Side-chain swaps in a minibinder against a Caudoviricetes HNH endonuclease

The target is an HNH endonuclease from Caudoviricetes, possibly a single domain of it.

Target sequence: MNIPEQFEECRIYGHAWKTHAIGFHRGWIEEELECIRCATKKVSNLQRKTGLVLKVRYVYPPSYLQKGEKFGRLERGSLRVRHLKGRG

Starting binder: DREERAIREFIREAIRLLSKGDRRTLRELKRLFLRNFRSLRLAERVLRIFLKDYVGDGELAERIIKSAKEVDEDIIEYLATAFIILVRRYVERQ

Backbone model:
């Protein structure tokens, strides 16, 4: 029952974020935070020049989903297609 | 040793400025970073010292530097931005 207990702590106290990674892309930066309690990741896309948050998404560990909770339909609609300009 | 002391003084000043929460200082701090650390080696060293000694995660520094080197432009600017993001998170957790 430790896995559910860890998630309940995050519900009560909020997540305890630690920077896990910073990725670089042309024009934007991907910041990955990971909760030190439950391992959930918060992934933010930041505009490089302004720091403006363009998008935020959460990635849950597989054990979190074992309670029958579903992600919504996850489209592979990543904007990693930033290189579409080069096909013109 | 002079280089390291200058880097640590800069890190302390960045922490002080970002602790005030003034968002107008982000652009200025990035400008100061780029002015003071003009070589890739120096920019990398700032990140390594900060992450190893202040955050306690030197391996994160190496991952960030590796990722930045995979970009074909303006690596030092990316490292400056990463430094600012990391200092903000460090201050946020204090």
């Amino acid at each position: 029952m430790n896995i559910p207990e860890q998630f309940e702590e995050c519900r009560i106290y909020g997540h305890a974020w630690k920077t896990h990674a910073i990725g670089f892309h042309r024009g934007w930066i991907e910041e990955e935070l990971e909760c030190i309690r439950c391992a959930t990741k918060k992934v933010s896309n930041l505009q490089r020049k302004t720091g403006l948050v363009l998008k935020v998404r959460y990635v849950y560990p597989p054990s979190y989903l074992q309670k029958g909770e579903k992600f919504g339909r996850l489209e592979r609609g990543s904007l990693r297609v930033r290189h579409l300009k080069g096909r013109g | 040793d002079r280089e390291e002391r200058a880097i640590r003084e800069f890190i302390r000043e960045a922490i002080r400025l970002l602790s005030k929460g003034d968002r107008r200082t982000l652009r200025e701090l990035k400008r100061l970073f780029l002015r003071n650390f003009r070589s890739l080696r120096l920019a990398e060293r700032v990140l390594r010292i900060f992450l190893k000694d202040y955050v306690g995660d030197g391996e994160l520094a190496e991952r960030i530097i590796k990722s930045a080197k995979e970009v074909d432009e303006d690596i030092i600017e990316y490292l400056a931005t990463a430094f600012i993001i990391l200092v903000r998170r460090y201050v946020e957790r204090q």

All structures and binding outcomes here are computed estimates, and none has been measured.

The way I see it, D74N+E77R is a non-event for predicted binding. Binder Asp74 only grazes target Arg48, while Glu77 on helix 5 forms a salt bridge with it. Neither replacement keeps a contact, so that bridge looks dispensable. The starting design remains the current lead.

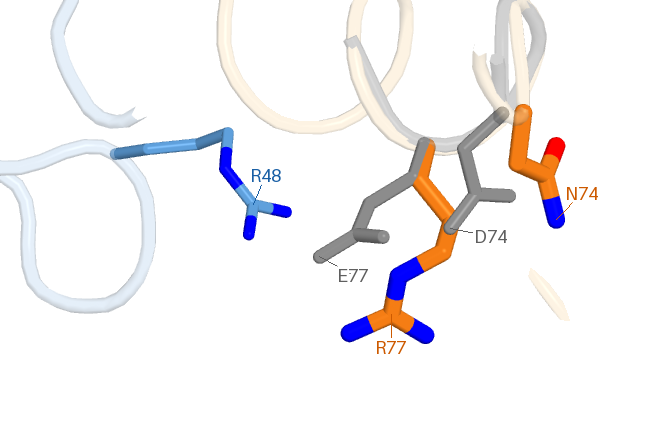
D74N+E77R beside target Arg48, with old side chains gray, new ones orange and target residues blue. Each close-up shows one of several predicted models, with close polar atoms joined by dashes; the text counts only contacts that most of the models share.

I85K greatly weakens predicted binding. Binder Ile85, on helix 5, rests against target Ile29, Glu31 and Leu46, and with lysine the binder cannot be placed reliably. Burying a charge in this largely hydrophobic patch probably costs more than Glu31 could repay.

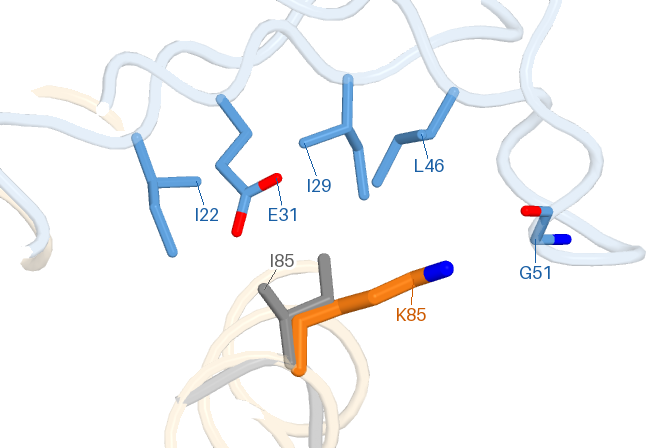
I85K laid onto the earlier design's pose, near target Ile29, Glu31 and Leu46.

The binder bearing Y78D is predicted to stick far better than the current lead, and takes its place. Tyr78, on helix 5, leans on target Phe24 and Arg48, hydrogen bonding to Arg48 and the His25 backbone. Aspartate still touches Phe24 and makes a salt bridge to Arg48. Binder Glu73 also pairs with Arg48, while Asp72 and Glu77 lose their bridges. My inference is that a short acid suits this arginine better than a bulky ring does.

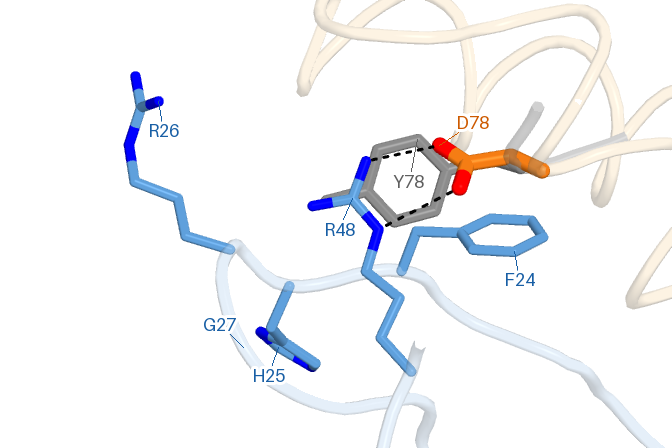
Y78D with target Phe24, His25 and Arg48.

Consider R63L+S67W. Relative to the current lead, modelled affinity is sharply lowered. On binder helix 4, Leu63 loses the arginine's hydrogen bond to the target His20 backbone. Trp67 keeps the serine's bond to the target Phe24 backbone and adds contact with Gly23 and Phe24, but the binder sits differently. Either the lost bond or the added bulk could be responsible.

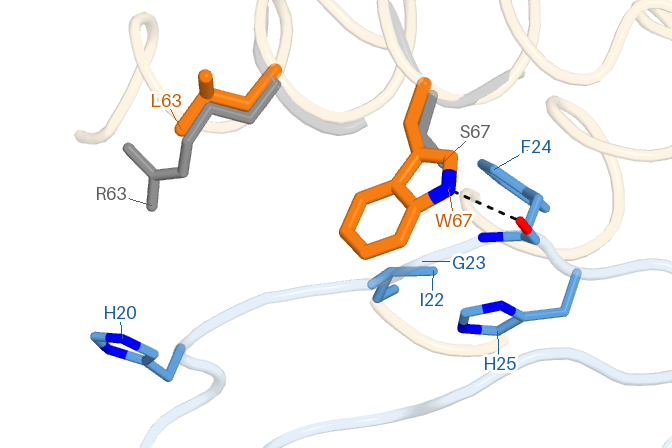
R63L+S67W near target His20, Gly23 and Phe24.

Here L60A+R89Q lowers predicted binding a great deal, leaving no trustworthy complex. Binder Leu60 covers target Thr19, and Arg89 pairs with target Glu31 while lying against Leu33. Both swaps shorten a contacting side chain and one removes a charge, so I can't divide the blame.

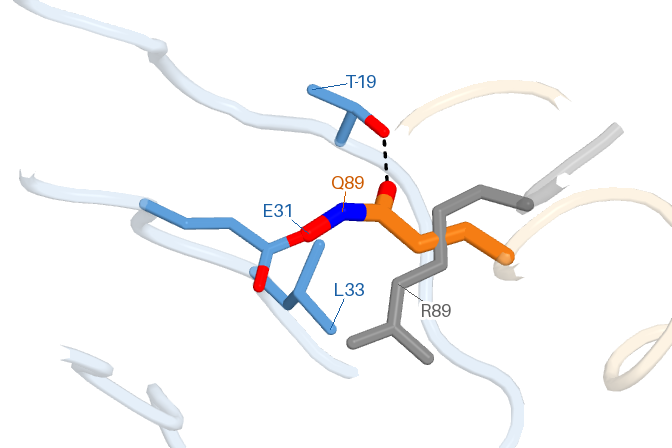
R89Q, from L60A+R89Q, near target Glu31 and Leu33.

To my eye, L86K is a large loss for predicted binding. Leu86, on binder helix 5, sits against target Thr19 and Ile22. Lysine keeps touching Thr19 and even hydrogen bonds to it, but lets go of Ile22. A polar bond seems a poor trade for hydrophobic cover on these strands.

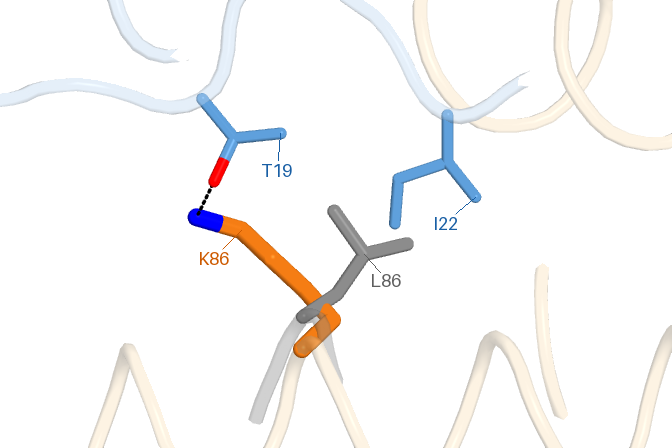
L86K with target Thr19 and Ile22.

L60W severely weakens predicted binding. The leucine on binder helix 4 fits against target Thr19, whereas tryptophan gives no dependable binding mode. The ring probably lacks room, and the earlier alanine variant, though not a clean test, also fits a preference for medium size.

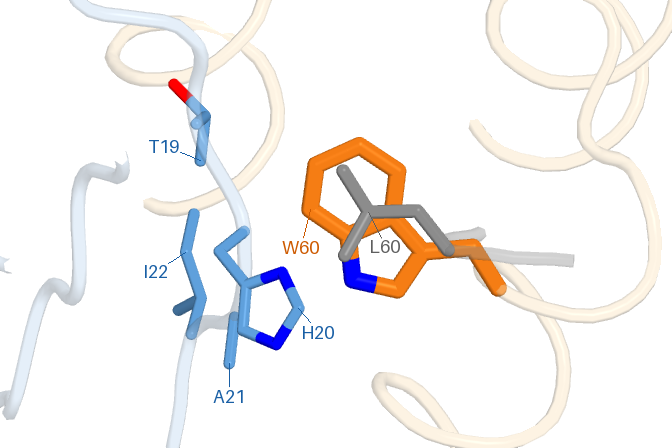
L60W near target Thr19, His20, Ala21 and Ile22.

The binder bearing D78W+R89F is expected to stick far worse than the current lead, and finds no convincing placement. Aromatic rings replace the binder's charged partners for target Arg48 and Glu31. Bulk and lost charge pairing are both plausible causes, at either position.

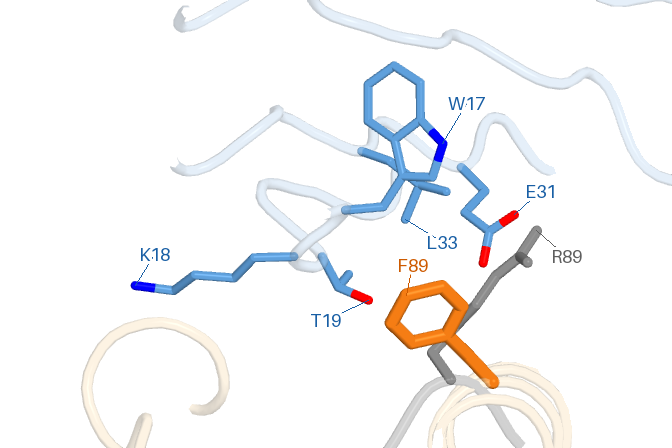
R89F, from D78W+R89F, near target Glu31 and Leu33.

Consider D57E+D78E. Computed affinity falls far below the current lead's. In a binder loop, Glu57 turns a glancing contact with target Lys18 into a salt bridge, while Glu78 keeps the contacts with target Phe24 and Arg48. The contacts don't explain the drop. The shorter acid may matter at 78, but neither swap is tested alone.

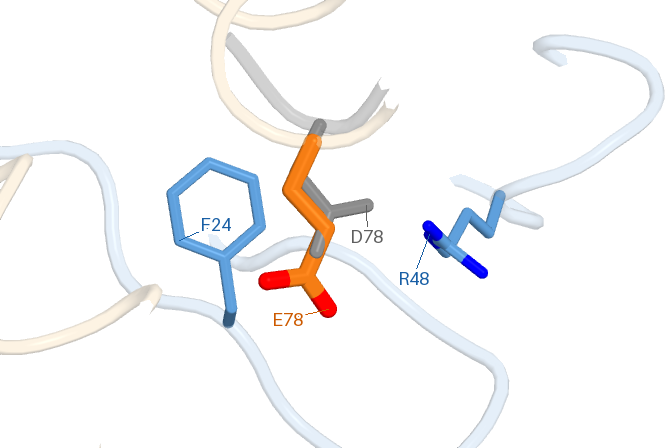
D78E, from D57E+D78E, with target Phe24 and Arg48.

Here I64T keeps predicted binding steady and is not carried forward. On binder helix 4, threonine touches target Ile22 and Phe24 just as isoleucine does. Both are beta-branched, so shape may matter more here than full hydrophobicity.

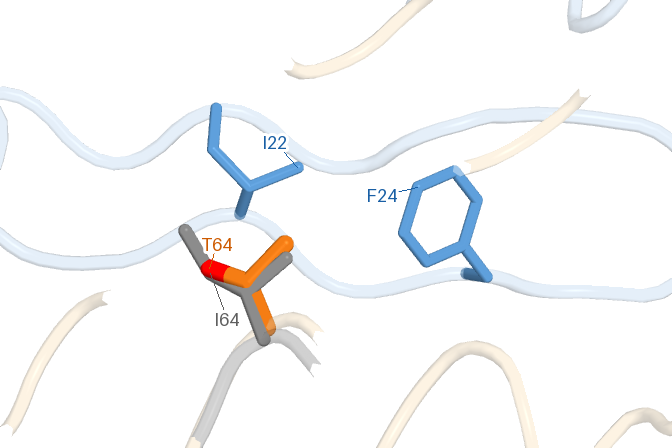
I64T with target Ile22 and Phe24.

As I read it, D57S+E73Q is a non-event for modelled binding, so the current lead stays. Binder Ser57 merely brushes target Lys18, like the aspartate. Gln73 gives up the glutamate's salt bridges to target Arg26 and Arg48, but lies against both and hydrogen bonds to the His25 backbone. These loop charges appear optional.

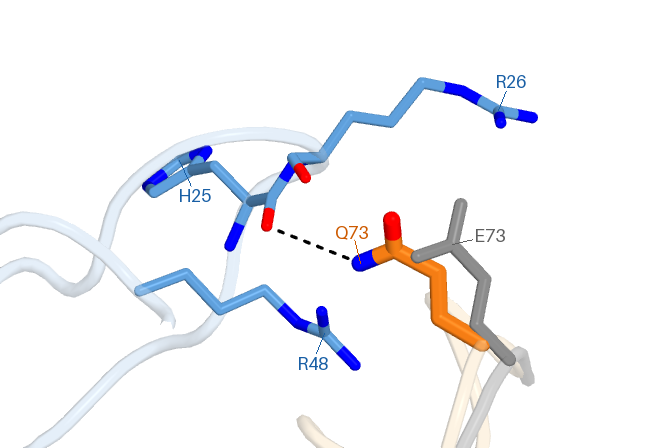
E73Q, from D57S+E73Q, with target His25, Arg26 and Arg48.

L26F+T81L improves predicted binding, and this variant becomes the current lead. Leu26, on binder helix 2, has no lasting hold on the target, but phenylalanine reaches Lys49, Thr50 and Gly51. On helix 5, Leu81 keeps the threonine's contact with target Ile29 and adds Arg48. The binder settles into a different position. Broader nonpolar contact around this target loop is a likely reason, though the swaps share the credit.

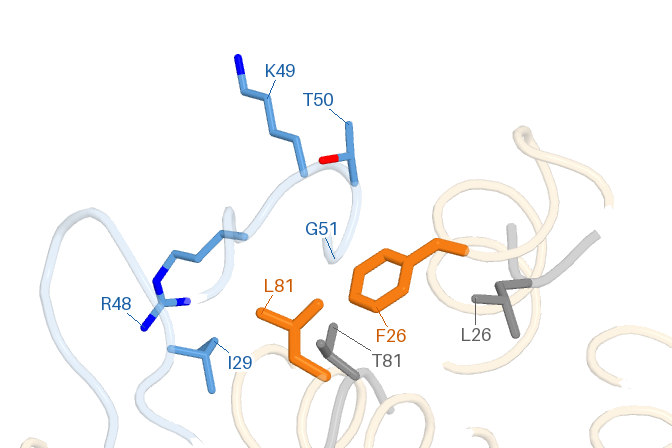
L26F+T81L with target Ile29, Arg48, Lys49, Thr50 and Gly51.

The binder bearing R27Q+A82F is predicted to hold on far worse than the current lead, with no reliable placement. Binder Arg27 only skims target Lys49 and Thr50, while Ala82 is tucked against target Ile22 and Phe24. I suspect phenylalanine overfills that space, although it isn't tested alone.

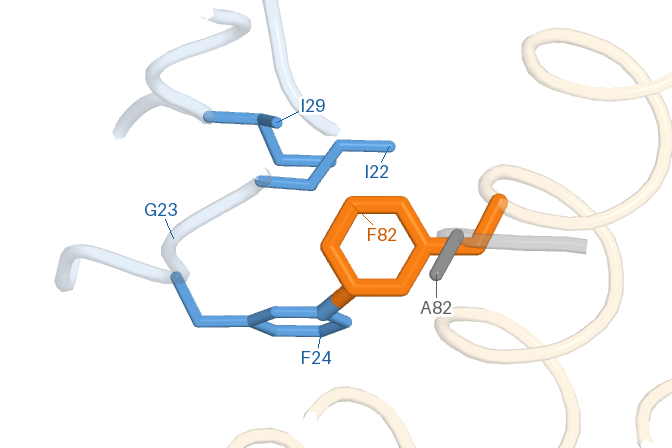
A82F, from R27Q+A82F, near target Ile22 and Phe24.

Consider F26L+I64Y. Predicted affinity is greatly lowered, and the complex becomes uncertain. The binder gives up the ring that reaches the target's Lys49 loop and puts a large one against Ile22 and Phe24. Earlier designs dock with Leu26, and the smaller Thr64 is tolerated, so crowding by Tyr64 is my main suspect.

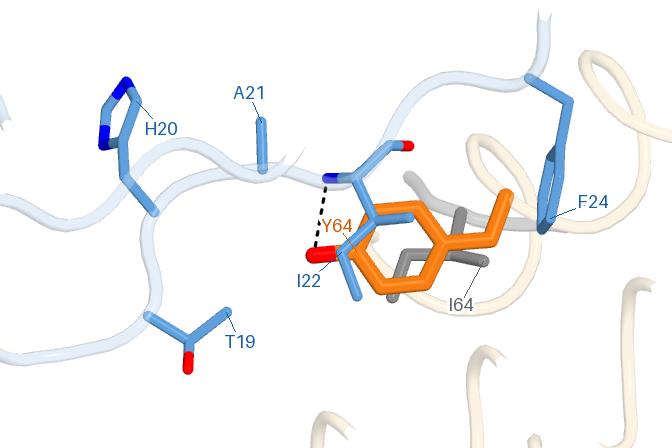
I64Y, from F26L+I64Y, near target Ile22 and Phe24.

Here V71Y+R93N raises predicted binding, and both swaps join the current lead. Val71, on binder helix 4, hardly reaches target Phe24. Tyrosine lies against Phe24 and His25 and hydrogen bonds to the target Arg26 backbone. Asn93 keeps the arginine's bond to the target Trp17 backbone, and binder Arg89 gains contact with Leu33 while losing an unfavorable approach to target Lys42. The tyrosine is the more visible change, but either swap may contribute.

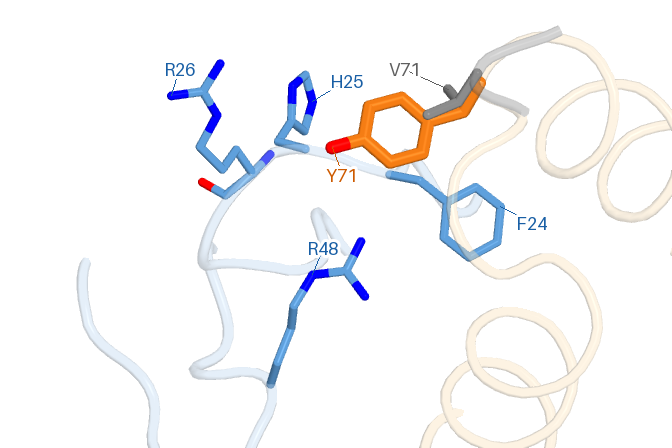
V71Y, from V71Y+R93N, with target Phe24, His25 and Arg26.

The way I see it, R27E+E92A makes no real difference to predicted binding, and is left behind. Binder Glu27 touches target Lys49, which the arginine only skims, and position 92 stays off the interface. Binder Arg89 loses its bridge to target Glu31, so that bridge is either inessential or offset by the new contact.

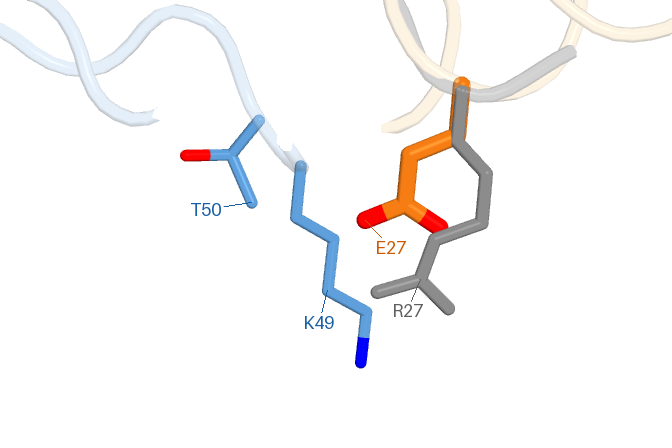
R27E, from R27E+E92A, near target Lys49 and Thr50.

S67N+A68M weakens predicted binding. Binder Ser67 and Ala68 both sit against target Phe24. Met68 still does, but Asn67 does not. Binder Ile64 also loses Phe24, and Tyr71 loses target His25 and its backbone bond to Arg26. The larger side chains probably hold helix 4 away from the target.

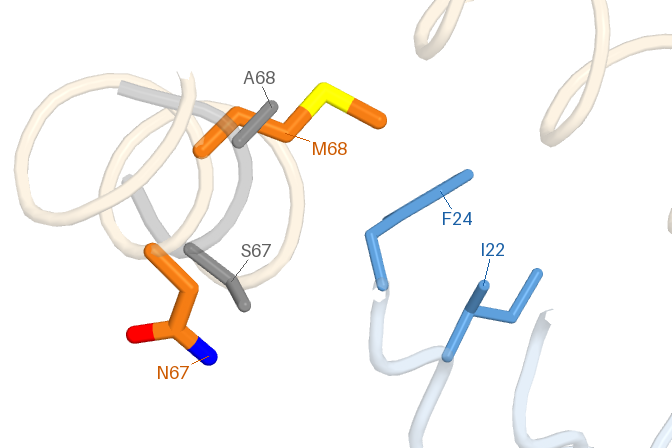
S67N+A68M near target Ile22 and Phe24.

The binder bearing T25V+K52R is expected to stick about as well as the current lead, which stays. Neither position, on binder helices 2 and 3, keeps contact with the target before or after, so little change is unsurprising.

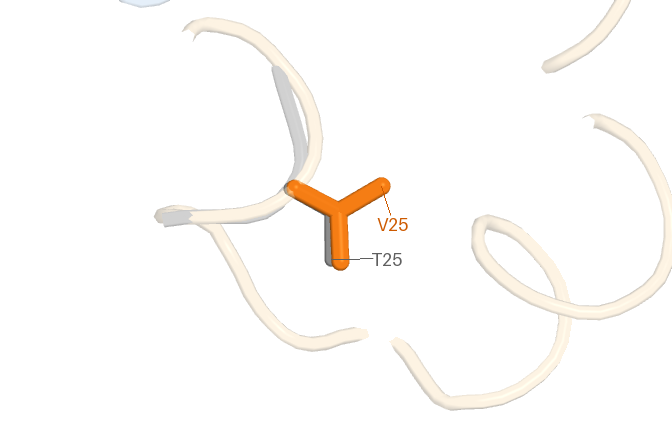
T25V, from T25V+K52R, with no target residue close enough to draw.

The best design overall carries L26F+V71Y+Y78D+T81L+R93N and is predicted to bind far better than the start, with a confidently modelled interface.

Final binder: DREERAIREFIREAIRLLSKGDRRTFRELKRLFLRNFRSLRLAERVLRIFLKDYVGDGELAERIIKSAKEYDEDIIEDLALAFIILVRRYVENQ

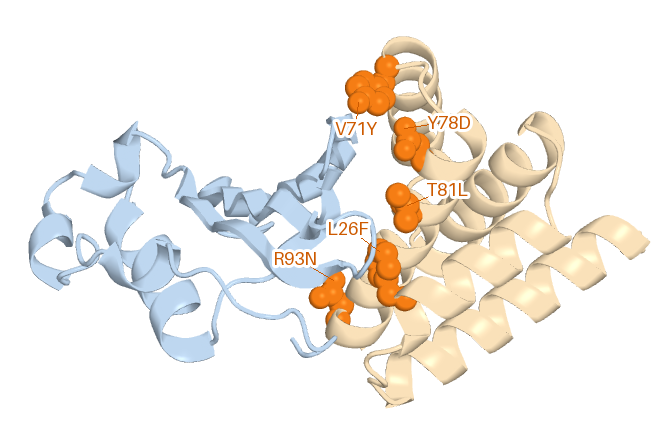
The final complex, with the target pale blue, the binder pale orange and side chains that differ from the start as orange spheres.

The predictions favor a close, mostly nonpolar fit of binder helices 4 and 5 over target Thr19, Ile22, Phe24, Ile29 and Leu46. That means medium hydrophobic side chains at binder positions 60, 81, 85 and 86, a beta-branched one at 64, and small ones at 67, 68 and 82. Aromatic rings appear welcome toward the edges, with binder Phe26 at the target's Lys49 loop and Tyr71 by Phe24 and His25, though each arrives with a second swap.

Among polar contacts, the clearest preference is binder Asp78 facing target Arg48. I would also keep binder Arg63 for the His20 backbone and Arg89 by Glu31 and Leu33, on less direct evidence, while the charges at 57, 73 and 77 look negotiable. The predictions argue against lysine at 85 or 86, tryptophan at 60, and probably extra bulk around target Ile22 and Phe24 from binder positions 64, 67, 68 or 82.